# Replacements in an antibody Fv modelled against a DUF1772 domain-containing protein

Target, a DUF1772 domain-containing protein from Actinomycetes: MRNRLLLGLSLLSTGLLAGAFGYGAANLVPTFNAVPLDMRLEFHTELMKMNGITMQGAMAVSGLSTLALAALTRERTRSLVATAGLLTVTSFLITRFGNVPINGRIKQWAATTPPADHAKILHRWELFNDARTCTAIAAFAILIYVALYQAGKRAAEHHATHDSPVEGRGAYPGRPE

Starting Fv, numbered sequentially along each chain: VH: QVQLLESGAELARPGASVKLSCKASGYTFTDYTMQWVRQRPGQGLEWIGAINLRRGKLRYSQKFKGKATLTADTSSSTASMQLSSLASEDSAVYYCARWADDDDYWGQGTSVTVSS VL: DIQMTQSPSSLSASLGGKVTITCKANQDVEGVIAWYQHKPGKGPRLLIYYADELASGISSRFSGSGSGRDYSFSISNLEPEDAATYYCLQMDDLLFTFGGGTKLEIK

Predicted starting complex, target first:
């Protein structure tokens, strides 16, 4: 029960995170590069106000639920869930040390003027955005695989208990128990 | 070479208005935001506001809303600030500035004196 | 508006010495702080931006540090030309605020 609730929470939060980052990479960034620079800077600055709260929340819930699930699972499932949790943590670290410092520069440029080399710095932000998106998507994919494996394992265990042709009450001789 | 040349000293009576100008040269005027700063005698620097020349977007410090009005004429590459309802506390040196990370340029300052 | 409290308001120091000036914000400004030098009859000059980055053409005798709400600016190996008033400037949330200034005198 607790593990299924944690997996559900981990899937939901990581899926929302991956979707939000994916939309940013696929749609928002190309749009930023198609509009006048000052429009991109102002919009990006306003977007940061809401993203700071919502995306930090999503990353926290995703990371904590996934790592908690890893602590409550064993063997291959633990390895997969731990890997997904580490990918989520990596996505947070890329954001904190890659995207956030450049966001501060973008905020200042919106109120002043971007320097001559702004395009290089904005491209670096986009590379960090691609990287954090990839790690979030990878984490989500692993969690989807874990969910499908657990559902398949349940179905197999259900068929084994209900499809058994054994009508007797005794254990089979020689079976290790 | 980037230059910001401000208009000459102003002497005004209380309640009057003055318009300060800042003529820019050496760069594409409409690509940069113009900032305005003042310094009262014996006081520190105060940020007044800014005008984004690409879109004409204005920002004002709360203290200067209603006091300062920022405009620009792109054909003459000139930014202007009108100060209204002048009082003795508006006597100061007023600077225009263009800030871009470490690429920082300031005008020479315009003195405004308000006296009866 | 973000308030900046700059300390001390004035300072005297000897040639070759070191001074440190502080600015405290009333909220986190995430390192978006600049330091300016202002001499009478001249426009202000940028020394440090983004809390700790040295502006082009500025001596490495100037340095900045800090995070969150608390920022420091230092001048080492003081020279006579360092006599000036120094200001911090925060650029958070598209509204800017200068610190009150620190007048440095060289004995």
């Amino acid at each position: 029960m607790r593990n299924r609730l944690l997996l559900g929470l981990s899937l939901l939060s990581t899926g929302l995170l991956a979707g939000a980052f994916g939309y940013g990479a696929a749609n928002l960034v190309p749009t930023f590069n198609a509009v006048p620079l000052d429009m991109r800077l102002e919009f990006h600055t306003e977007l940061m106000k809401m993203n700071g709260i919502t995306m930090q929340g999503a990353m926290a819930v995703s990371g904590l639920s996934t790592l908690a699930l890893a602590a409550l699972t064993r063997e291959r499932t633990r390895s997969l869930v731990a890997t997904a949790g580490l990918l989520t943590v990596t996505s947070f670290l890329i954001t904190r040390f890659g995207n956030v410092p450049i966001n501060g520069r973008i905020k200042q440029w919106a109120a002043t003027t971007p320097p001559a080399d702004h395009a290089k710095i904005l491209h670096r932000w986009e590379l960090f955005n691609d990287a954090r998106t990839c790690t979030a998507i990878a984490a989500f994919a692993i969690l989807i695989y874990v969910a499908l494996y657990q559902a398949g394992k349940r179905a197999a265990e259900h068929h084994a208990t209900h499809d058994s042709p054994v009508e007797g009450r005794g254990a089979y001789p020689g079976r290790p128990e | 070479q980037v230059q910001l040349l401000e208009s000459g000293a102003e002497l005004a009576r209380p309640g009057a208005s003055v318009k300060l100008s800042c003529k820019a040269s050496g760069y594409t005027f409409t690509d940069y935001t113009m900032q305005w700063v003042r310094q009262r005698p014996g006081q520190g620097l105060e940020w007044i506001g800014a005008i984004n020349l690409r879109r004409g977007k204005l920002r004002y410090s709360q203290k200067f809303k209603g006091k300062a009005t920022l405009t620009a004429d792109t054909s003459s590459s000139t930014a202007s600030m009108q100060l209204s309802s002048l009082a003795s506390e508006d006597s100061a040196v007023y600077y225009c500035a263009r800030w871009a990370d470490d690429d920082d340029y300031w005008g020479q300052g315009t003195s405004v004196t308000v006296s009866s | 508006d973000i308030q900046m409290t700059q300390s001390p308001s004035s300072l005297s120091a000897s040639l070759g010495g070191k001074v440190t000036i502080t600015c405290k914000a009333n909220q986190d400004v995430e390192g978006v702080i600049a330091w300016y030098q202002h001499k009478p009859g001249k426009g202000p000059r940028l020394l440090i931006y983004y809390a700790d980055e040295l502006a082009s053409g500025i001596s490495s005798r100037f340095s900045g540090s800090g995070s969150g709400r608390d920022y420091s600016f230092s001048i080492s190996n003081l020279e006579p030309e360092d006599a000036a008033t120094y200001y911090c400037l925060q650029m958070d949330d598209l509204l800017f605020t200068f610190g009150g200034g620190t007048k440095l005198e060289i004995k």

All structures were predicted, and each effect came from comparing computed interfaces, not from measurement.

(1) Replacing VH Asp101 with Asn and VL Tyr50 with Gln left the ranking about the same. In CDR-H3, Asn101 kept the hydrogen bond to target Trp109 and the packing on Pro115, and added bonds to target Gln108 and Thr113. In CDR-L2, Gln50 still lay against target Arg105, but bonded to Gln108 and the Gly104 backbone instead of Trp109. VH Ala100 and VL Phe96 each lost a contact, so gains and losses may have cancelled. The starting design remained the baseline.

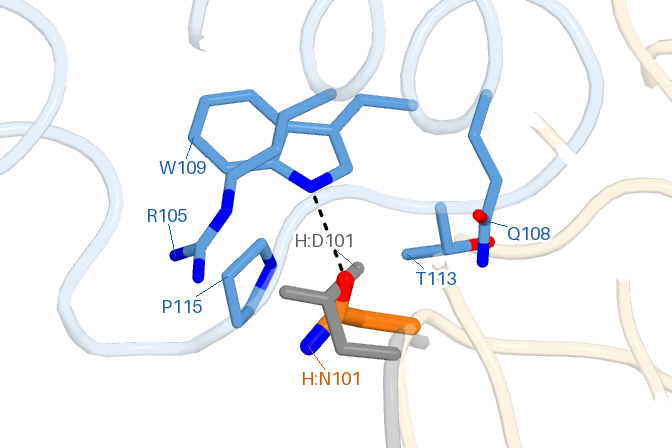
VH Asp101 to Asn beside target Arg105, Gln108, Trp109, Thr113 and Pro115, with the old side chain gray, the new one orange and the target blue. Here and below, any dashes link polar atoms that lie close in one sampled model; the text counts only contacts that most of the models share.

(2) With VH Tyr32 to Ser, the design ranked far higher. Both residues at this CDR-H1 position packed on target Thr113, but VH Arg54 now gained hydrogen bonds to the backbone of target Ala110 and Thr112. The smaller side chain may have let the heavy chain settle better where the target helix runs into a loop. This variant became the baseline.

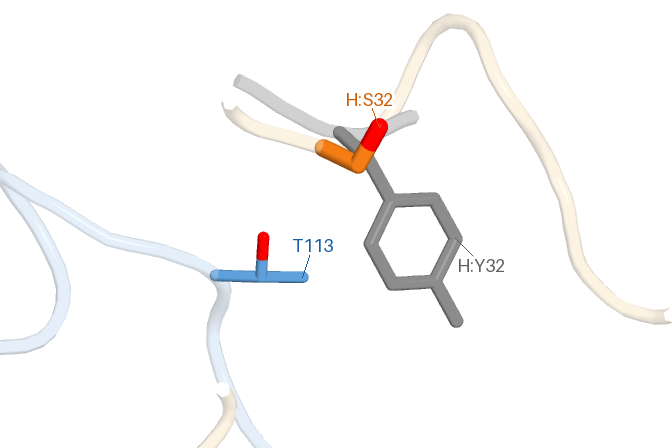
VH Tyr32 to Ser beside target Thr113.

(3) VH Thr33 to Trp, together with VL Met91 to Leu, was predicted to be damaging. Thr33, in CDR-H1, had hydrogen-bonded to target Thr112 and Thr113. The indole reached target Ala110 and Ala111 and a backbone bond to Thr112 was present, but the Thr113 bond disappeared, as did the bonds from VH Arg54 and Arg59 to the target backbone. Leu91, in CDR-L3, packed on target Gln108 as Met had. Crowding by Trp was therefore the likelier cause, and neither replacement was kept.

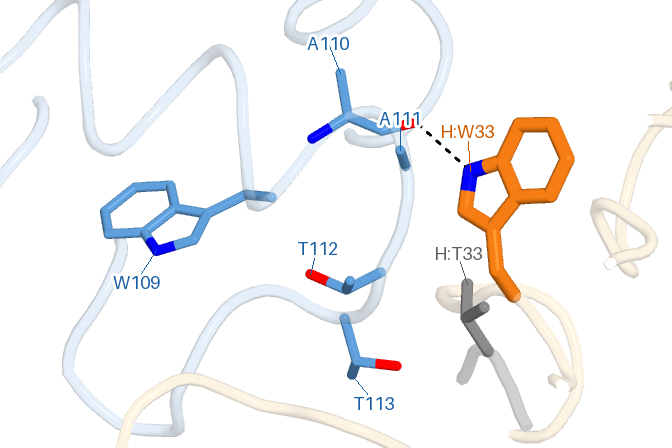
VH Thr33 to Trp with target residues Trp109 to Thr113.

(4) After VL Val32 to Ile and VL Asp92 to Tyr, the modelled interaction became stronger. Val32, in CDR-L1, had only grazed target Gln108, whereas the longer Ile packed on both Gln108 and Gly104. In CDR-L3, Tyr92 gave up a salt bridge with target Lys107 but packed against it and kept the backbone hydrogen bond. VH Arg55 also gained packing on target Glu42. Fuller coverage of the helix plausibly outweighed the lost charge pair. Both replacements entered the baseline, their separate contributions unknown.

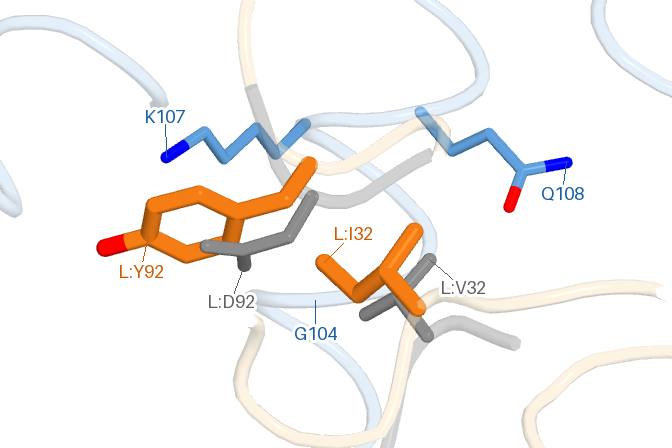
VL Val32 to Ile and VL Asp92 to Tyr with target Gly104, Lys107 and Gln108.

(5) The reversions VH Ser32 to Tyr and VL Ile32 to Val ranked far lower. Val no longer reached target Gly104. Tyr still touched target Thr113, but VH Arg54 lost both bonds to the target backbone and VH Arg55 its packing on target Glu42. The baseline was retained.

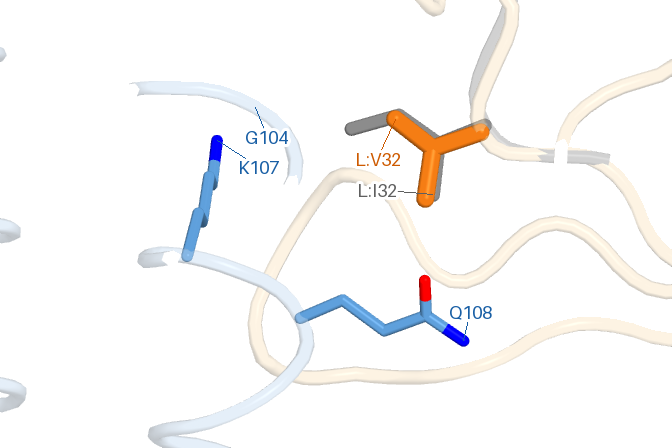
VL Ile32 to Val with target Gly104, Lys107 and Gln108.

(6) Combining VH Asp31 to His with VL Tyr50 to Lys greatly weakened the modelled interaction. Position 31, in CDR-H1, made only marginal contact with target Thr113 and Pro114 either way. Lys50 lost the packing on target Gln108 and placed a positive charge near target Arg105, suggesting repulsion as one cause. The pair was discarded.

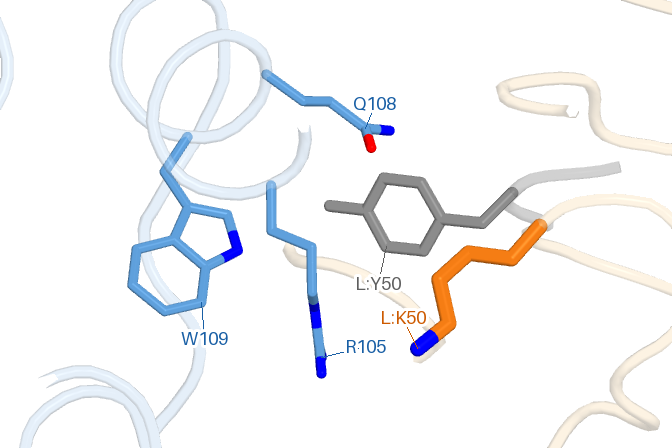
VL Tyr50 to Lys with target Arg105, Gln108 and Trp109.

(7) VH Ser32 to Tyr, made alone, ranked far below the baseline. Packing on target Thr113 persisted, while VH Arg54 lost its bond to the target Ala110 backbone. This reversion was thus sufficient for a large loss, leaving the role of VL Ile32 in variant 5 unresolved. Ser was kept.

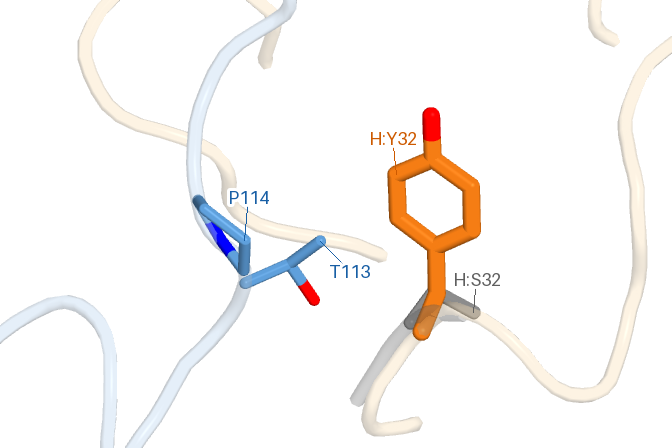
VH Ser32 to Tyr with target Thr113 and Pro114.

(8) The variant carrying VH Thr33 to Leu and VL Leu94 to Ile ranked lower and was not adopted. Leu33 packed on target Ala111 and Thr112 but made neither of the hydrogen bonds of Thr, and VH Arg54 again lost its bonds to the target backbone. In CDR-L3, Ile94 lost an already faint contact with target Ala111. Together with variant 3, this suggested that VH position 33 suited a small hydroxyl side chain, although neither test isolated it.

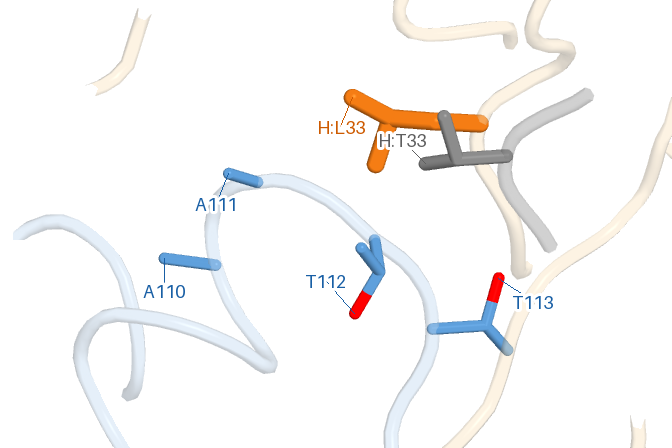
VH Thr33 to Leu with target residues Ala110 to Thr113.

(9) VH Lys57 to Ser with VL Tyr50 to Thr was predicted to be severely damaging. In CDR-H2, Ser57 lost the slight contact that Lys had made with target Glu42. Thr50 no longer packed on target Arg105 and only brushed Gln108, probably being too short to span them. The baseline stood.

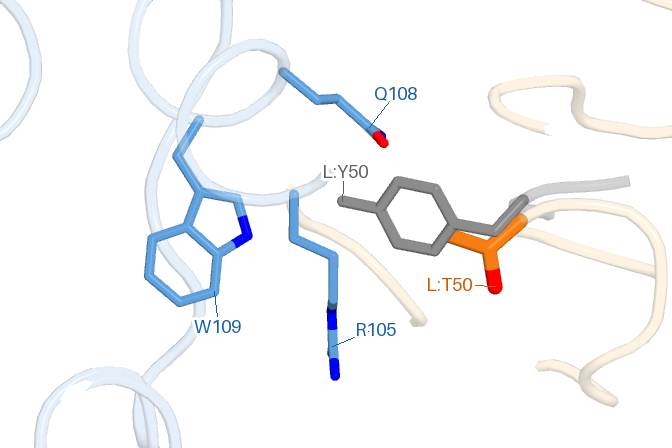
VL Tyr50 to Thr with target Arg105, Gln108 and Trp109.

(10) VH Arg55 to Asn and VL Tyr50 to Phe were predicted to be tolerated, with no clear gain. Asn55, in CDR-H2, exchanged a salt bridge with target Glu42 for hydrogen bonds to Asp38 and Glu42. Phe50 preserved the packing on target Arg105 and Gln108, suggesting that the hydroxyl of Tyr was dispensable. Neither was carried forward.

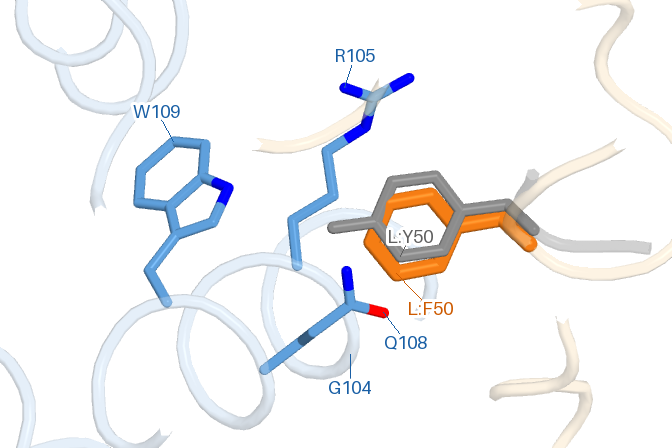
VL Tyr50 to Phe with target Gly104, Arg105, Gln108 and Trp109.

(11) When VH Arg59 was changed to Tyr and VL Glu53 to Pro, the ranking fell sharply. Tyr59, in CDR-H2, still packed on target Ala111 but lost the hydrogen bond to its backbone. Pro53 removed the salt bridge with target Arg105 and may also have constrained CDR-L2. Packing shifted elsewhere, with VL Ile32 leaving target Gln108. Either lost polar contact could have mattered, and the baseline was unchanged.

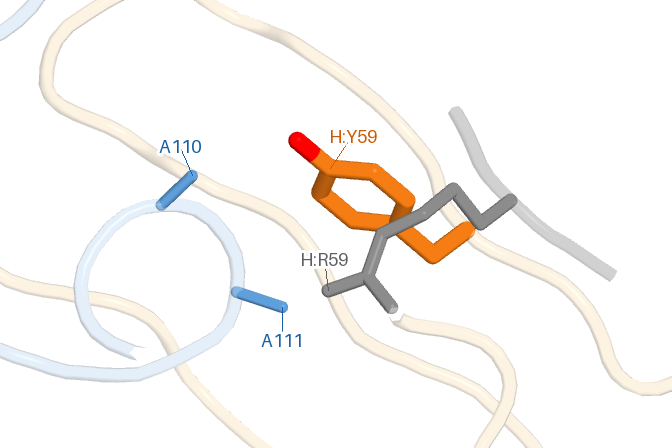
VH Arg59 to Tyr with target Ala110 and Ala111.

(12) VH Arg55 to Thr made little difference to the ranking. Thr packed on target Asp38 but lost all contact with Glu42, while VH Arg54 gained packing on target Pro114. The salt bridge evidently added little, as is common for charge pairs exposed to water. Arg stayed in the baseline.

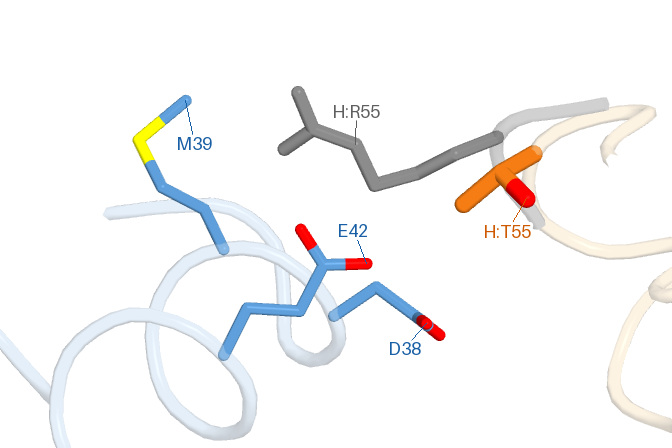
VH Arg55 to Thr with target Asp38, Met39 and Glu42.

(13) The modelled interaction was much weaker with VH Trp99 to Asn and VL Tyr50 to Ala. Asn99, in CDR-H3, retained the packing on target Thr112 and the backbone bond to Thr113, but VH Gln35 lost its bond to the target Ala111 backbone. Ala50 made no lasting contact with the target. Removing two aromatic rings probably left the interface poorly filled, and both replacements were dropped.

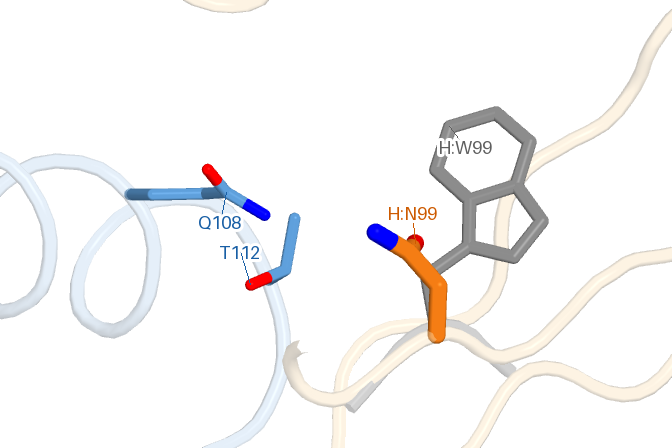
VH Trp99 to Asn with target Gln108 and Thr112.

(14) VL Met91 to Leu with VL Leu95 to Pro was predicted to be advantageous. Leu91 packed on target Gln108 as before, and position 95 had no stable target contact in either form, so direct contacts did not explain the gain. Pro, common here in kappa chains, may have shaped CDR-L3 favorably. VL Leu94 now packed on target Ala111, VH Lys57 packed on target Glu42, and VH Arg59 bonded to the target Ala110 backbone. VH Arg54 lost its two bonds to the target backbone, so these were not essential. Both replacements joined the baseline.

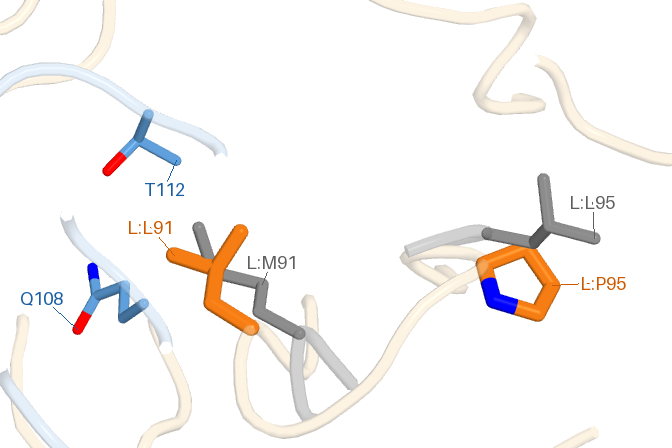
VL Met91 to Leu and VL Leu95 to Pro with target Gln108 and Thr112.

(15) On this baseline, VH Arg55 to Thr ranked about level. Salt bridges with target Asp38 and Glu42 gave way to packing on Asp38. VH Asn52 gained a hydrogen bond to target Asp38 and VH Arg59 a salt bridge with Glu42, so neighbors may have compensated. The replacement was not retained.

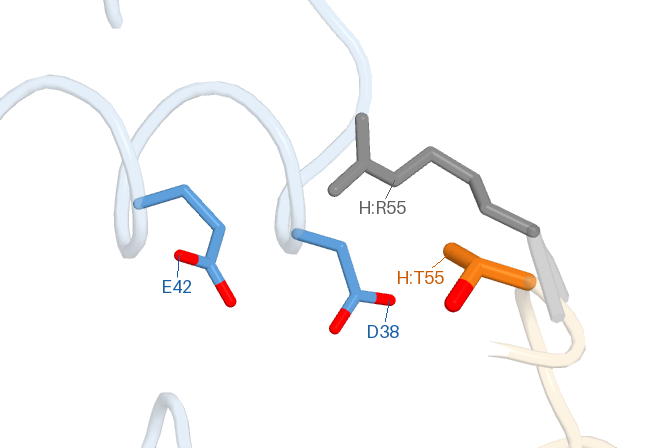
VH Arg55 to Thr with target Asp38 and Glu42.

The best design was variant 14, which carried VH Ser32 and VL Ile32, Leu91, Tyr92 and Pro95. It ranked far above the starting Fv, and its interface was predicted with confidence.

Final sequence: VH: QVQLLESGAELARPGASVKLSCKASGYTFTDSTMQWVRQRPGQGLEWIGAINLRRGKLRYSQKFKGKATLTADTSSSTASMQLSSLASEDSAVYYCARWADDDDYWGQGTSVTVSS VL: DIQMTQSPSSLSASLGGKVTITCKANQDVEGIIAWYQHKPGKGPRLLIYYADELASGISSRFSGSGSGRDYSFSISNLEPEDAATYYCLQLYDLPFTFGGGTKLEIK

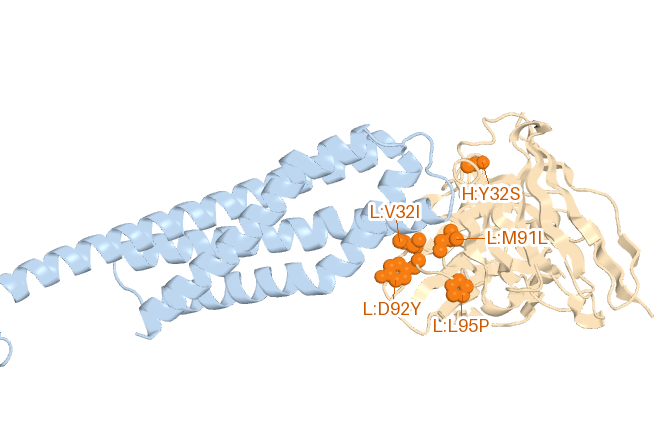
The final complex, with the target pale blue, the binder pale orange and side chains that differ from the start as orange spheres.

Overall, the predictions favored a binder that hydrogen-bonded to the target backbone from Ala110 to Thr113, using VH Thr33, Gln35, Arg59 and the main chain of Trp99. The clearest preference was for small Ser over Tyr at VH position 32, beside target Thr113. Along the target helix from Gly104 to Trp109, they favored packing by VL Ile32, Leu91 and Tyr92, with Pro95 in CDR-L3 and Glu53 opposite target Arg105. VL position 50 appeared to need a neutral side chain long enough to reach target Arg105 and Gln108, such as Tyr, Phe or Gln. Basic CDR-H2 residues faced target Asp38 and Glu42, but the charge at VH position 55 was optional.

Besides Tyr at VH position 32, the predictions argued against bulky hydrophobic residues at VH position 33, short or positive ones at VL position 50, and the loss of VH Arg59, VH Trp99 or VL Glu53. These further cautions came from paired replacements and were less certain.